The target, a cyanobacterial protein containing a type I restriction enzyme R protein N-terminal domain, had the sequence: MEKISHPDIIVTSPDGEYLIIVEVKSNDVSKQRQYGMNQLERLMIEFGCSIGLLVAGERVIVLQDSFDDSHGSSIRVVGEAKLPNYLLPPADEQWQGNPYLEFESQVQRWLEKLKLQTSTDSLPDDLRNLFGGRIINLLRLGEIRAGGPRAWSKFVK

The starting design, a 64-residue minibinder, had the sequence: SNLTEEEKDYVEKRKTEKLFKKLKKAAKYVGDKEEYKKAFEKHKKLFKKYVDKDDIKEFLEIVN

This is the structural model for those sequences.
């Protein structure tokens, strides 16, 4: 394994605790989705974080620790929803072939916009229900930061 | 595995402490505290056995 886990995006509390870990993959191809899921679970365990978001292509998937056992193995998929259309490339626009920092940046800007909004009316119903008050409140409380762009294509530590 | 009783206790202690720390963090920053009170009650014996009582007091102040 060449890559050491650093989150793509993190939401931190005022005292520096990780509140949400976000992993971003440019597509929802089965292999990339599974790799992203495994990576996100490991990060959640490593940093003691009970909420994770996997953003993969057109979908966002929420992972949450249910606290059902003492081992951290109670991280489960809560659900998934389609991303808002404005985060997807227009039908005639291309961003394939680029490093996927552009999509990661768009996801971060989207989360920052959600943090600043006083309501969630702009979200599609299924995504609003998936995020509920919990994720939105954590975005509003926390600071959203990039975690991974510092040359993480290689083994670190 | 062939863990001694002492090793089993140490492993359980560490896992219980990590679970409590994660639970306390969630309770501190999330508005719906009833979910976290229920999780605490589910593991109450383990938490009382392995977690510092001052930390438990702080958690209870957060969720109550």
């Amino acid at each position: 394994m060449e890559k050491i886990s650093h989150p793509d995006i993190i939401v931190t509390s005022p005292d520096g605790e990780y509140l949400i870990i976000v992993e971003v993959k440019s597509n929802d191809v089965s292999k990339q989705r599974q790799y992203g899921m495994n990576q996100l679970e490991r990060l959640m365990i490593e940093f003691g974080c009970s909420i994770g978001l996997l953003v993969a292509g057109e979908r966002v998937i929420v992972l949450q620790d249910s606290f059902d056992d003492s081992h951290g193995s109670s991280i489960r998929v809560v659900g998934e929803a389609k991303l808002p259309n404005y985060l997807l490339p227009p039908a005639d626009e291309q961003w394939q072939g680029n490093p996927y920092l552009e999509f990661e940046s768009q996801v971060q800007r989207w989360l920052e916009k959600l943090k600043l909004q006083t309501s969630t009316d702009s979200l599609p119903d299924d995504l609003r229900n998936l995020f509920g008050g919990r994720i939105i409140n954590l975005l509003r409380l926390g600071e959203i930061r990039a975690g991974g762009p510092r040359a993480w294509s290689k083994f670190v530590k | 595995s062939n863990l001694t009783e002492e090793e089993k206790d140490y492993v359980e202690k560490r896992k219980t402490e990590k679970l409590f720390k994660k639970l306390k963090k969630a309770a501190k920053y999330v508005g719906d505290k009833e979910e976290y009170k229920k999780a605490f009650e589910k593991h109450k014996k383990l938490f009382k056995k392995y977690v510092d009582k001052d930390d438990i007091k702080e958690f209870l102040e957060i969720v109550n």

The site centred on target F67, surrounded by side chains from binder helices 1 and 2. Beside it lay target D65 and a polar loop running from D68 to G72. The target also offered a hydrophobic patch of L19, L138 and L141, bordered by the charges of D15, E17 and R134.

All structures and shifts in binding described here were predicted, and none was measured. Each mutant was made from and compared with the reference, the best design up to that point. Residues belong to the binder unless assigned to the target.

K15L and K45E, made together, were predicted to be tolerated, and the starting design remained the reference. K15 in helix 1 had rested against target H71, whereas leucine only grazed target S70. Position 45 in helix 2 made no lasting contact with either charge. Neither lysine appeared essential.

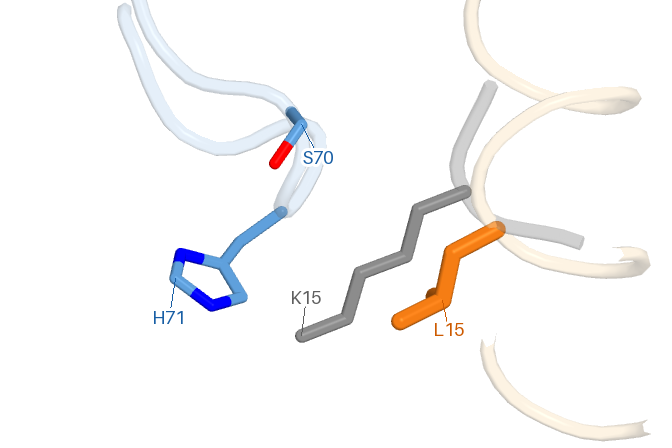
K15L is shown beside target S70 and H71, with the old side chain gray, the new one orange and target residues blue. Each close-up shows one of several predicted models, with close polar atoms joined by dashes; only those that persist from model to model count as bonds in the text.

L23A was predicted to impair binding. The helix 1 leucine had packed against target F67, and with alanine the binder could not be placed reliably. A methyl group probably covered too little of the aromatic ring.

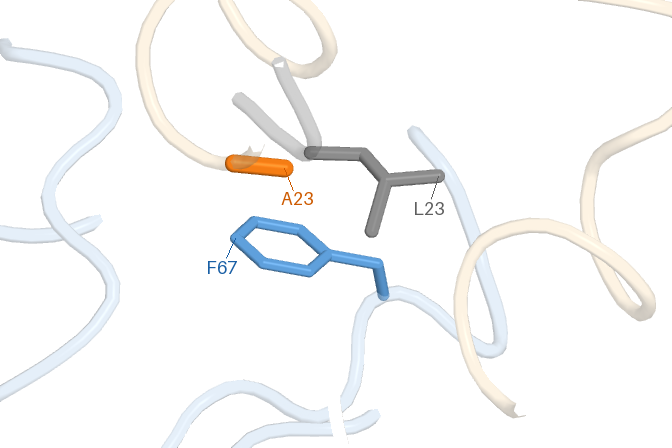
L23A is shown beside target F67.

Combining K28R with Y29H gave a predicted loss. In helix 1, K28 had formed a salt bridge with target D15, while Y29 had hydrogen-bonded to that aspartate and packed against target S13, L19 and L141. The mutant's binding mode was uncertain. Histidine may have covered the hydrophobic patch poorly, but the two changes could not be judged separately.

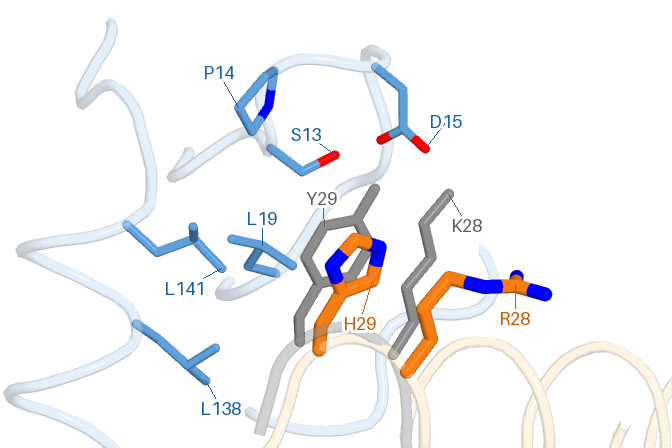
K28R and Y29H are shown with target S13, D15, L19, L138 and L141.

H43N was expected to hurt. From helix 2, H43 had hydrogen-bonded to the backbone of target F67, and no dependable complex emerged with asparagine. Since an amide can also form hydrogen bonds, the ring's size or reach may have been what was missed.

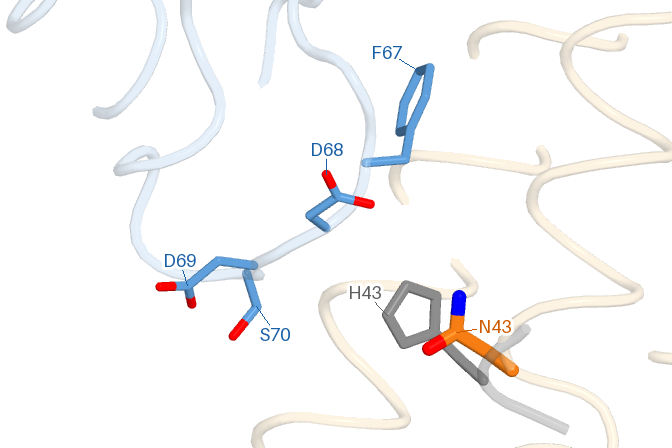
H43N is shown along target residues F67 to S70.

L23W brought a large predicted loss. The leucine's contact with target F67 gave way to an unsettled binding mode. With alanine also unfavorable, this position seemed to need a hydrophobic side chain of matching size, the indole probably being too bulky.

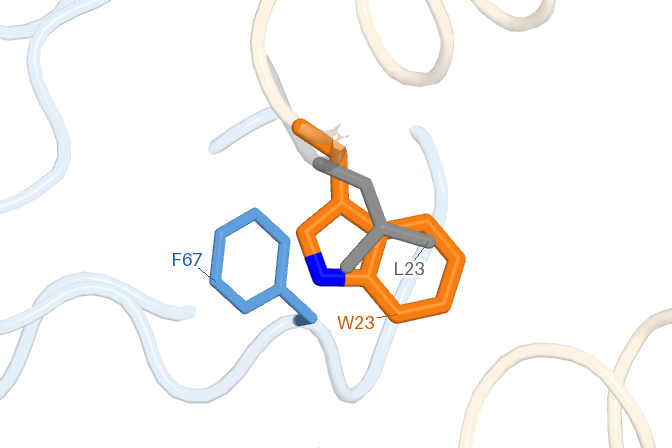
L23W is laid onto the reference pose beside target F67.

Y29V was predicted to diminish binding sharply, and left no trustworthy placement on the target. Short, branched valine has no hydroxyl to offer target D15 and probably could not span target S13, L19 and L141 as tyrosine had.

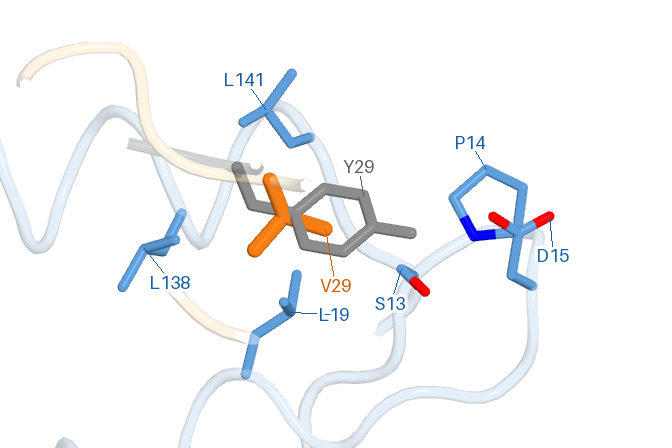
Y29V is shown among target S13, D15, L19, L138 and L141.

L19Q was predicted to improve binding and became the reference. The helix 1 leucine had lain against target F67 and S70. Glutamine kept those contacts and added hydrogen bonds to target D65 and the backbone of target D69 and G72, suggesting that this polar loop suited an amide better than a branched hydrocarbon. Elsewhere, K22 gained contact with target C49 and Y29 with target E17, while H43 lost its bond to target F67.

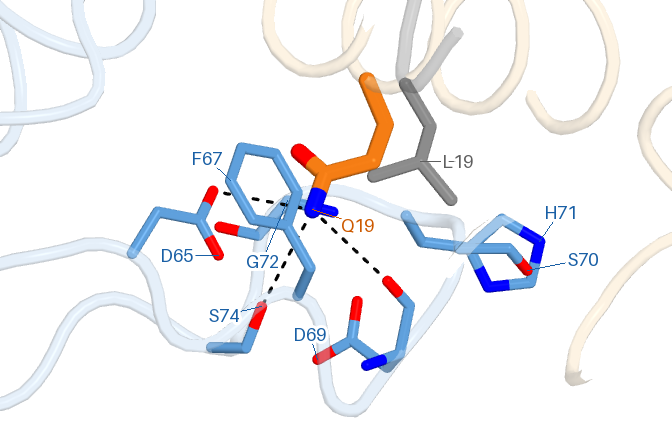
L19Q is shown with target D65, F67, D69, S70 and G72.

Q19N was predicted to be neutral, so glutamine stayed. The shorter amide gave up target D65 and F67 but hydrogen-bonded to the backbone of target D69, S70 and G72. E12 gained a bond to target H71, and H43 traded packing against target D69 for its earlier backbone bond. These exchanges apparently balanced out.

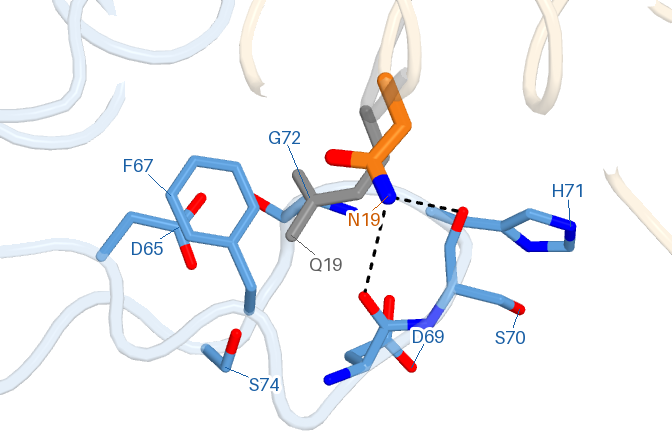
Q19N is shown with target D65, F67 and D69 to G72.

H43F produced a predicted gain and was carried forward with Q19. In the reference, histidine had hydrogen-bonded to the backbone of target D68 and touched target D69 and S70. Phenylalanine packed against all three, although both it and K42 now lacked a bond to that backbone. Considered alongside H43N, this suggested that a ring lying against the loop mattered more here than hydrogen bonding.

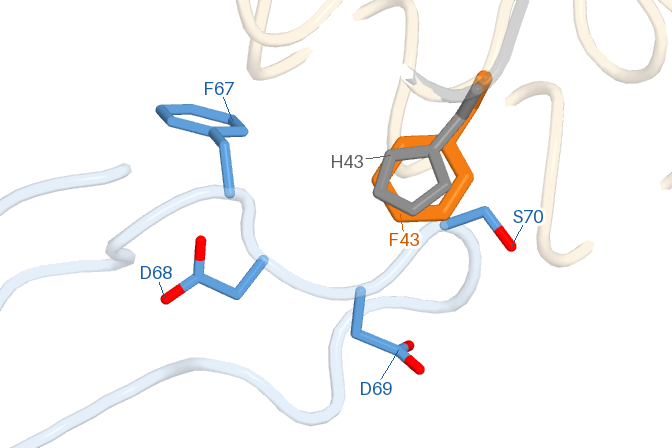
H43F is shown along target residues F67 to S70.

E35P was predicted to be damaging. The helix 2 glutamate had formed a salt bridge with target R134, whereas proline made no stable contact. Y36 picked up a hydrogen bond to that arginine, but K25 lost its salt bridge to target E17, Y29 its bond to target D15, and V30 its packing against target L138. Proline, which lacks a backbone NH, may have distorted the helix and shifted the interface.

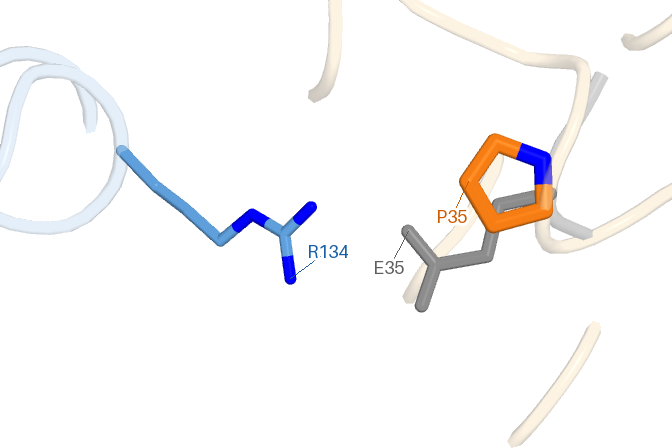
E35P is shown beside target R134.

Together, K22Y and A39D were expected to hurt severely. K22 in helix 1 had lain along target G48, C49, S50 and F67 and paired with target D65, while A39 in helix 2 had just brushed target F67. The mutant found no convincing position. Losing the salt bridge, crowding the site with tyrosine, or placing a carboxylate by the target's ring could each have contributed.

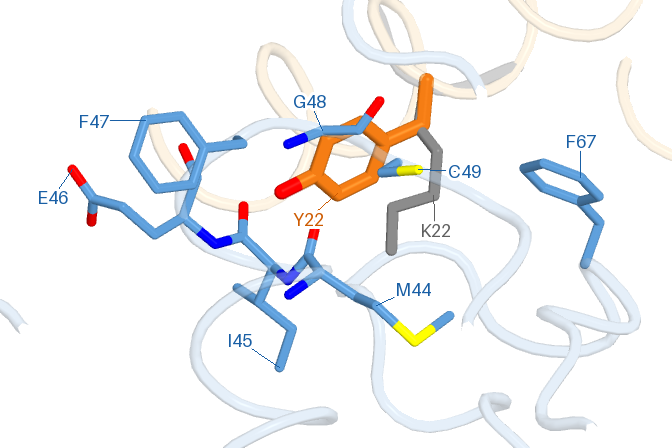
K22Y is laid onto the reference pose near target M44 to C49 and F67.

For A26W, the outcome was a large predicted loss. This helix 1 alanine had sat against target F67. Tryptophan also reached target L19, C49, S50, I51 and L138 and hydrogen-bonded to the serine, so the contacts alone did not explain the result. Fitting so large a ring into a close approach may have strained the complex.

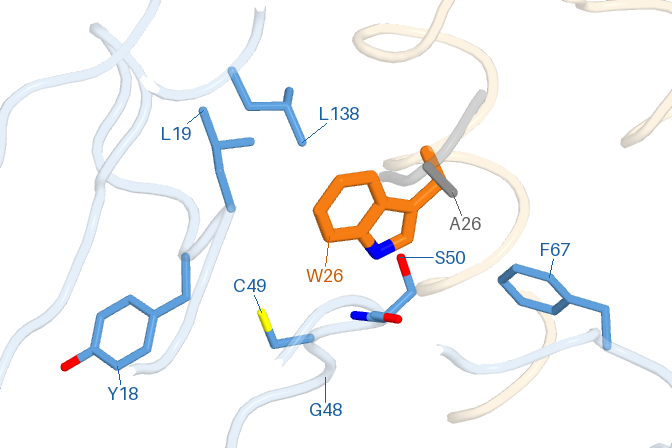
A26W is shown with target L19, C49, S50, F67 and L138.

Q19G with L46I was predicted to boost binding, and both changes entered the reference. Glycine surrendered the glutamine's hydrogen bonds and only skimmed target S70, H71 and G72. In helix 2, L46 had lightly touched target S70 and H71, and isoleucine brushed only the serine. Meanwhile, E12 gained a hydrogen bond to target H71, and K22 packed against target G72 and bonded to its backbone. Removing a side chain may have let the loop settle against these neighbours, although neither change was tested alone.

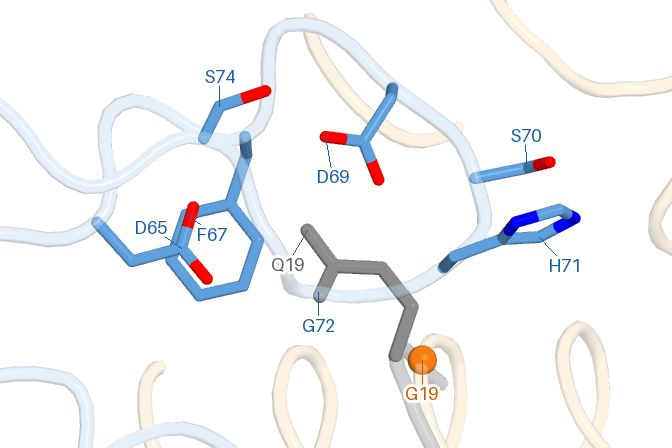
Q19G is shown with target D65, F67 and D69 to G72.

F47Y was predicted to be tolerated, leaving the reference as it was. Either ring at this helix 2 position packed against target S70, and the added hydroxyl found no evident partner.

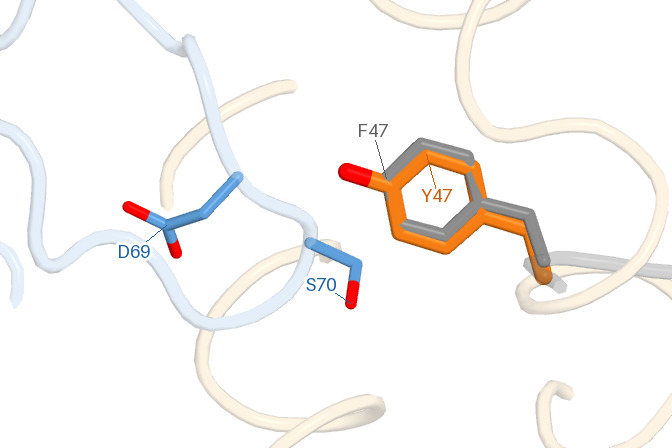
F47Y is shown beside target D69 and S70.

F47N was predicted to impair binding greatly. Without the ring that had leaned on target S70, the binder could not be docked with confidence. Because tyrosine had served about as well as phenylalanine, aromatic bulk probably mattered, either against the loop or within the binder's own fold.

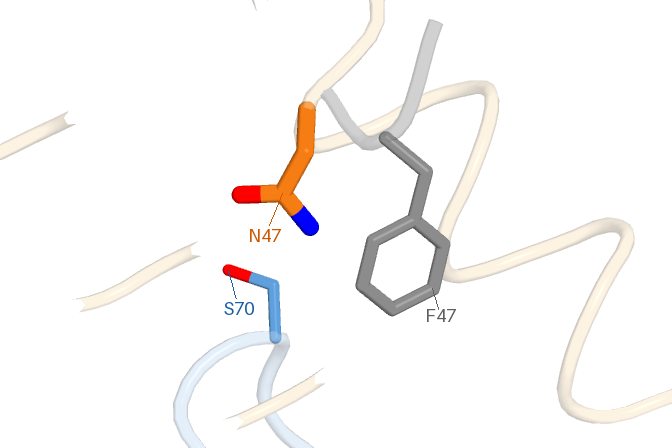
F47N is laid onto the reference pose beside target S70.

Pairing L23A with K42R led to a large predicted loss. L23 had packed against target F67, and K42 in helix 2 had formed a salt bridge with target D68, but the mutant had no well-defined binding mode. L23A was the likelier cause, since it had been unfavorable alone and arginine retains a positive charge, though K42R could have contributed.

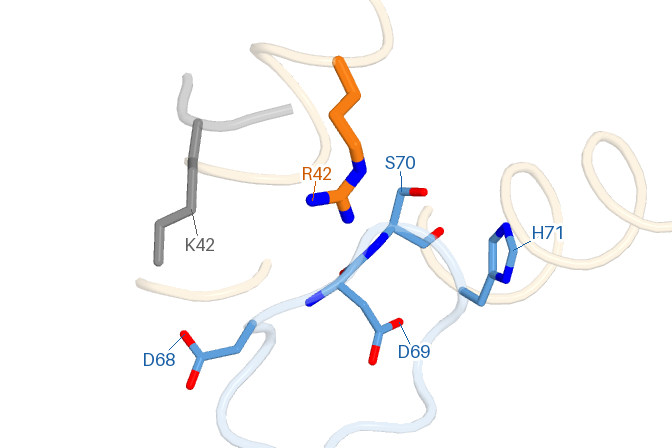
K42R is laid onto the reference pose near target D68 to H71.

The best design carried L19G, H43F and L46I relative to the start and was predicted to bind far better, with a confidently modelled interface. Its sequence was: SNLTEEEKDYVEKRKTEKGFKKLKKAAKYVGDKEEYKKAFEKFKKIFKKYVDKDDIKEFLEIVN

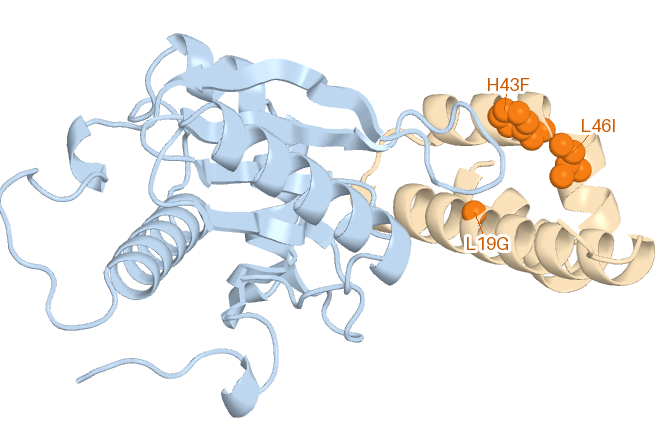
The final complex is shown with the target pale blue, the binder pale orange and side chains that differ from the start as orange spheres.

Overall, the predictions favored a binder that enclosed target F67 with the long side chain of K22, a medium-sized leucine at 23, a small alanine at 26 and an aromatic ring at 36. Y29 and V30 covered the hydrophobic patch. Complementary charges completed the interface, with K22, K25, K28 and K42 meeting target D65, E17, D15 and D68, respectively, and E35 meeting target R134.

Along the target's polar loop, the predictions favored phenylalanine at 43 and phenylalanine or tyrosine at 47. Position 19 did better with an amide than with leucine, and better still with glycine accompanied by I46, where E12 and K22 supplied hydrogen bonds to the loop. The changes to avoid were tryptophan at 23 or 26, alanine at 23, valine at 29, asparagine at 43 or 47, and proline at 35, along with the pairs K28R with Y29H and K22Y with A39D.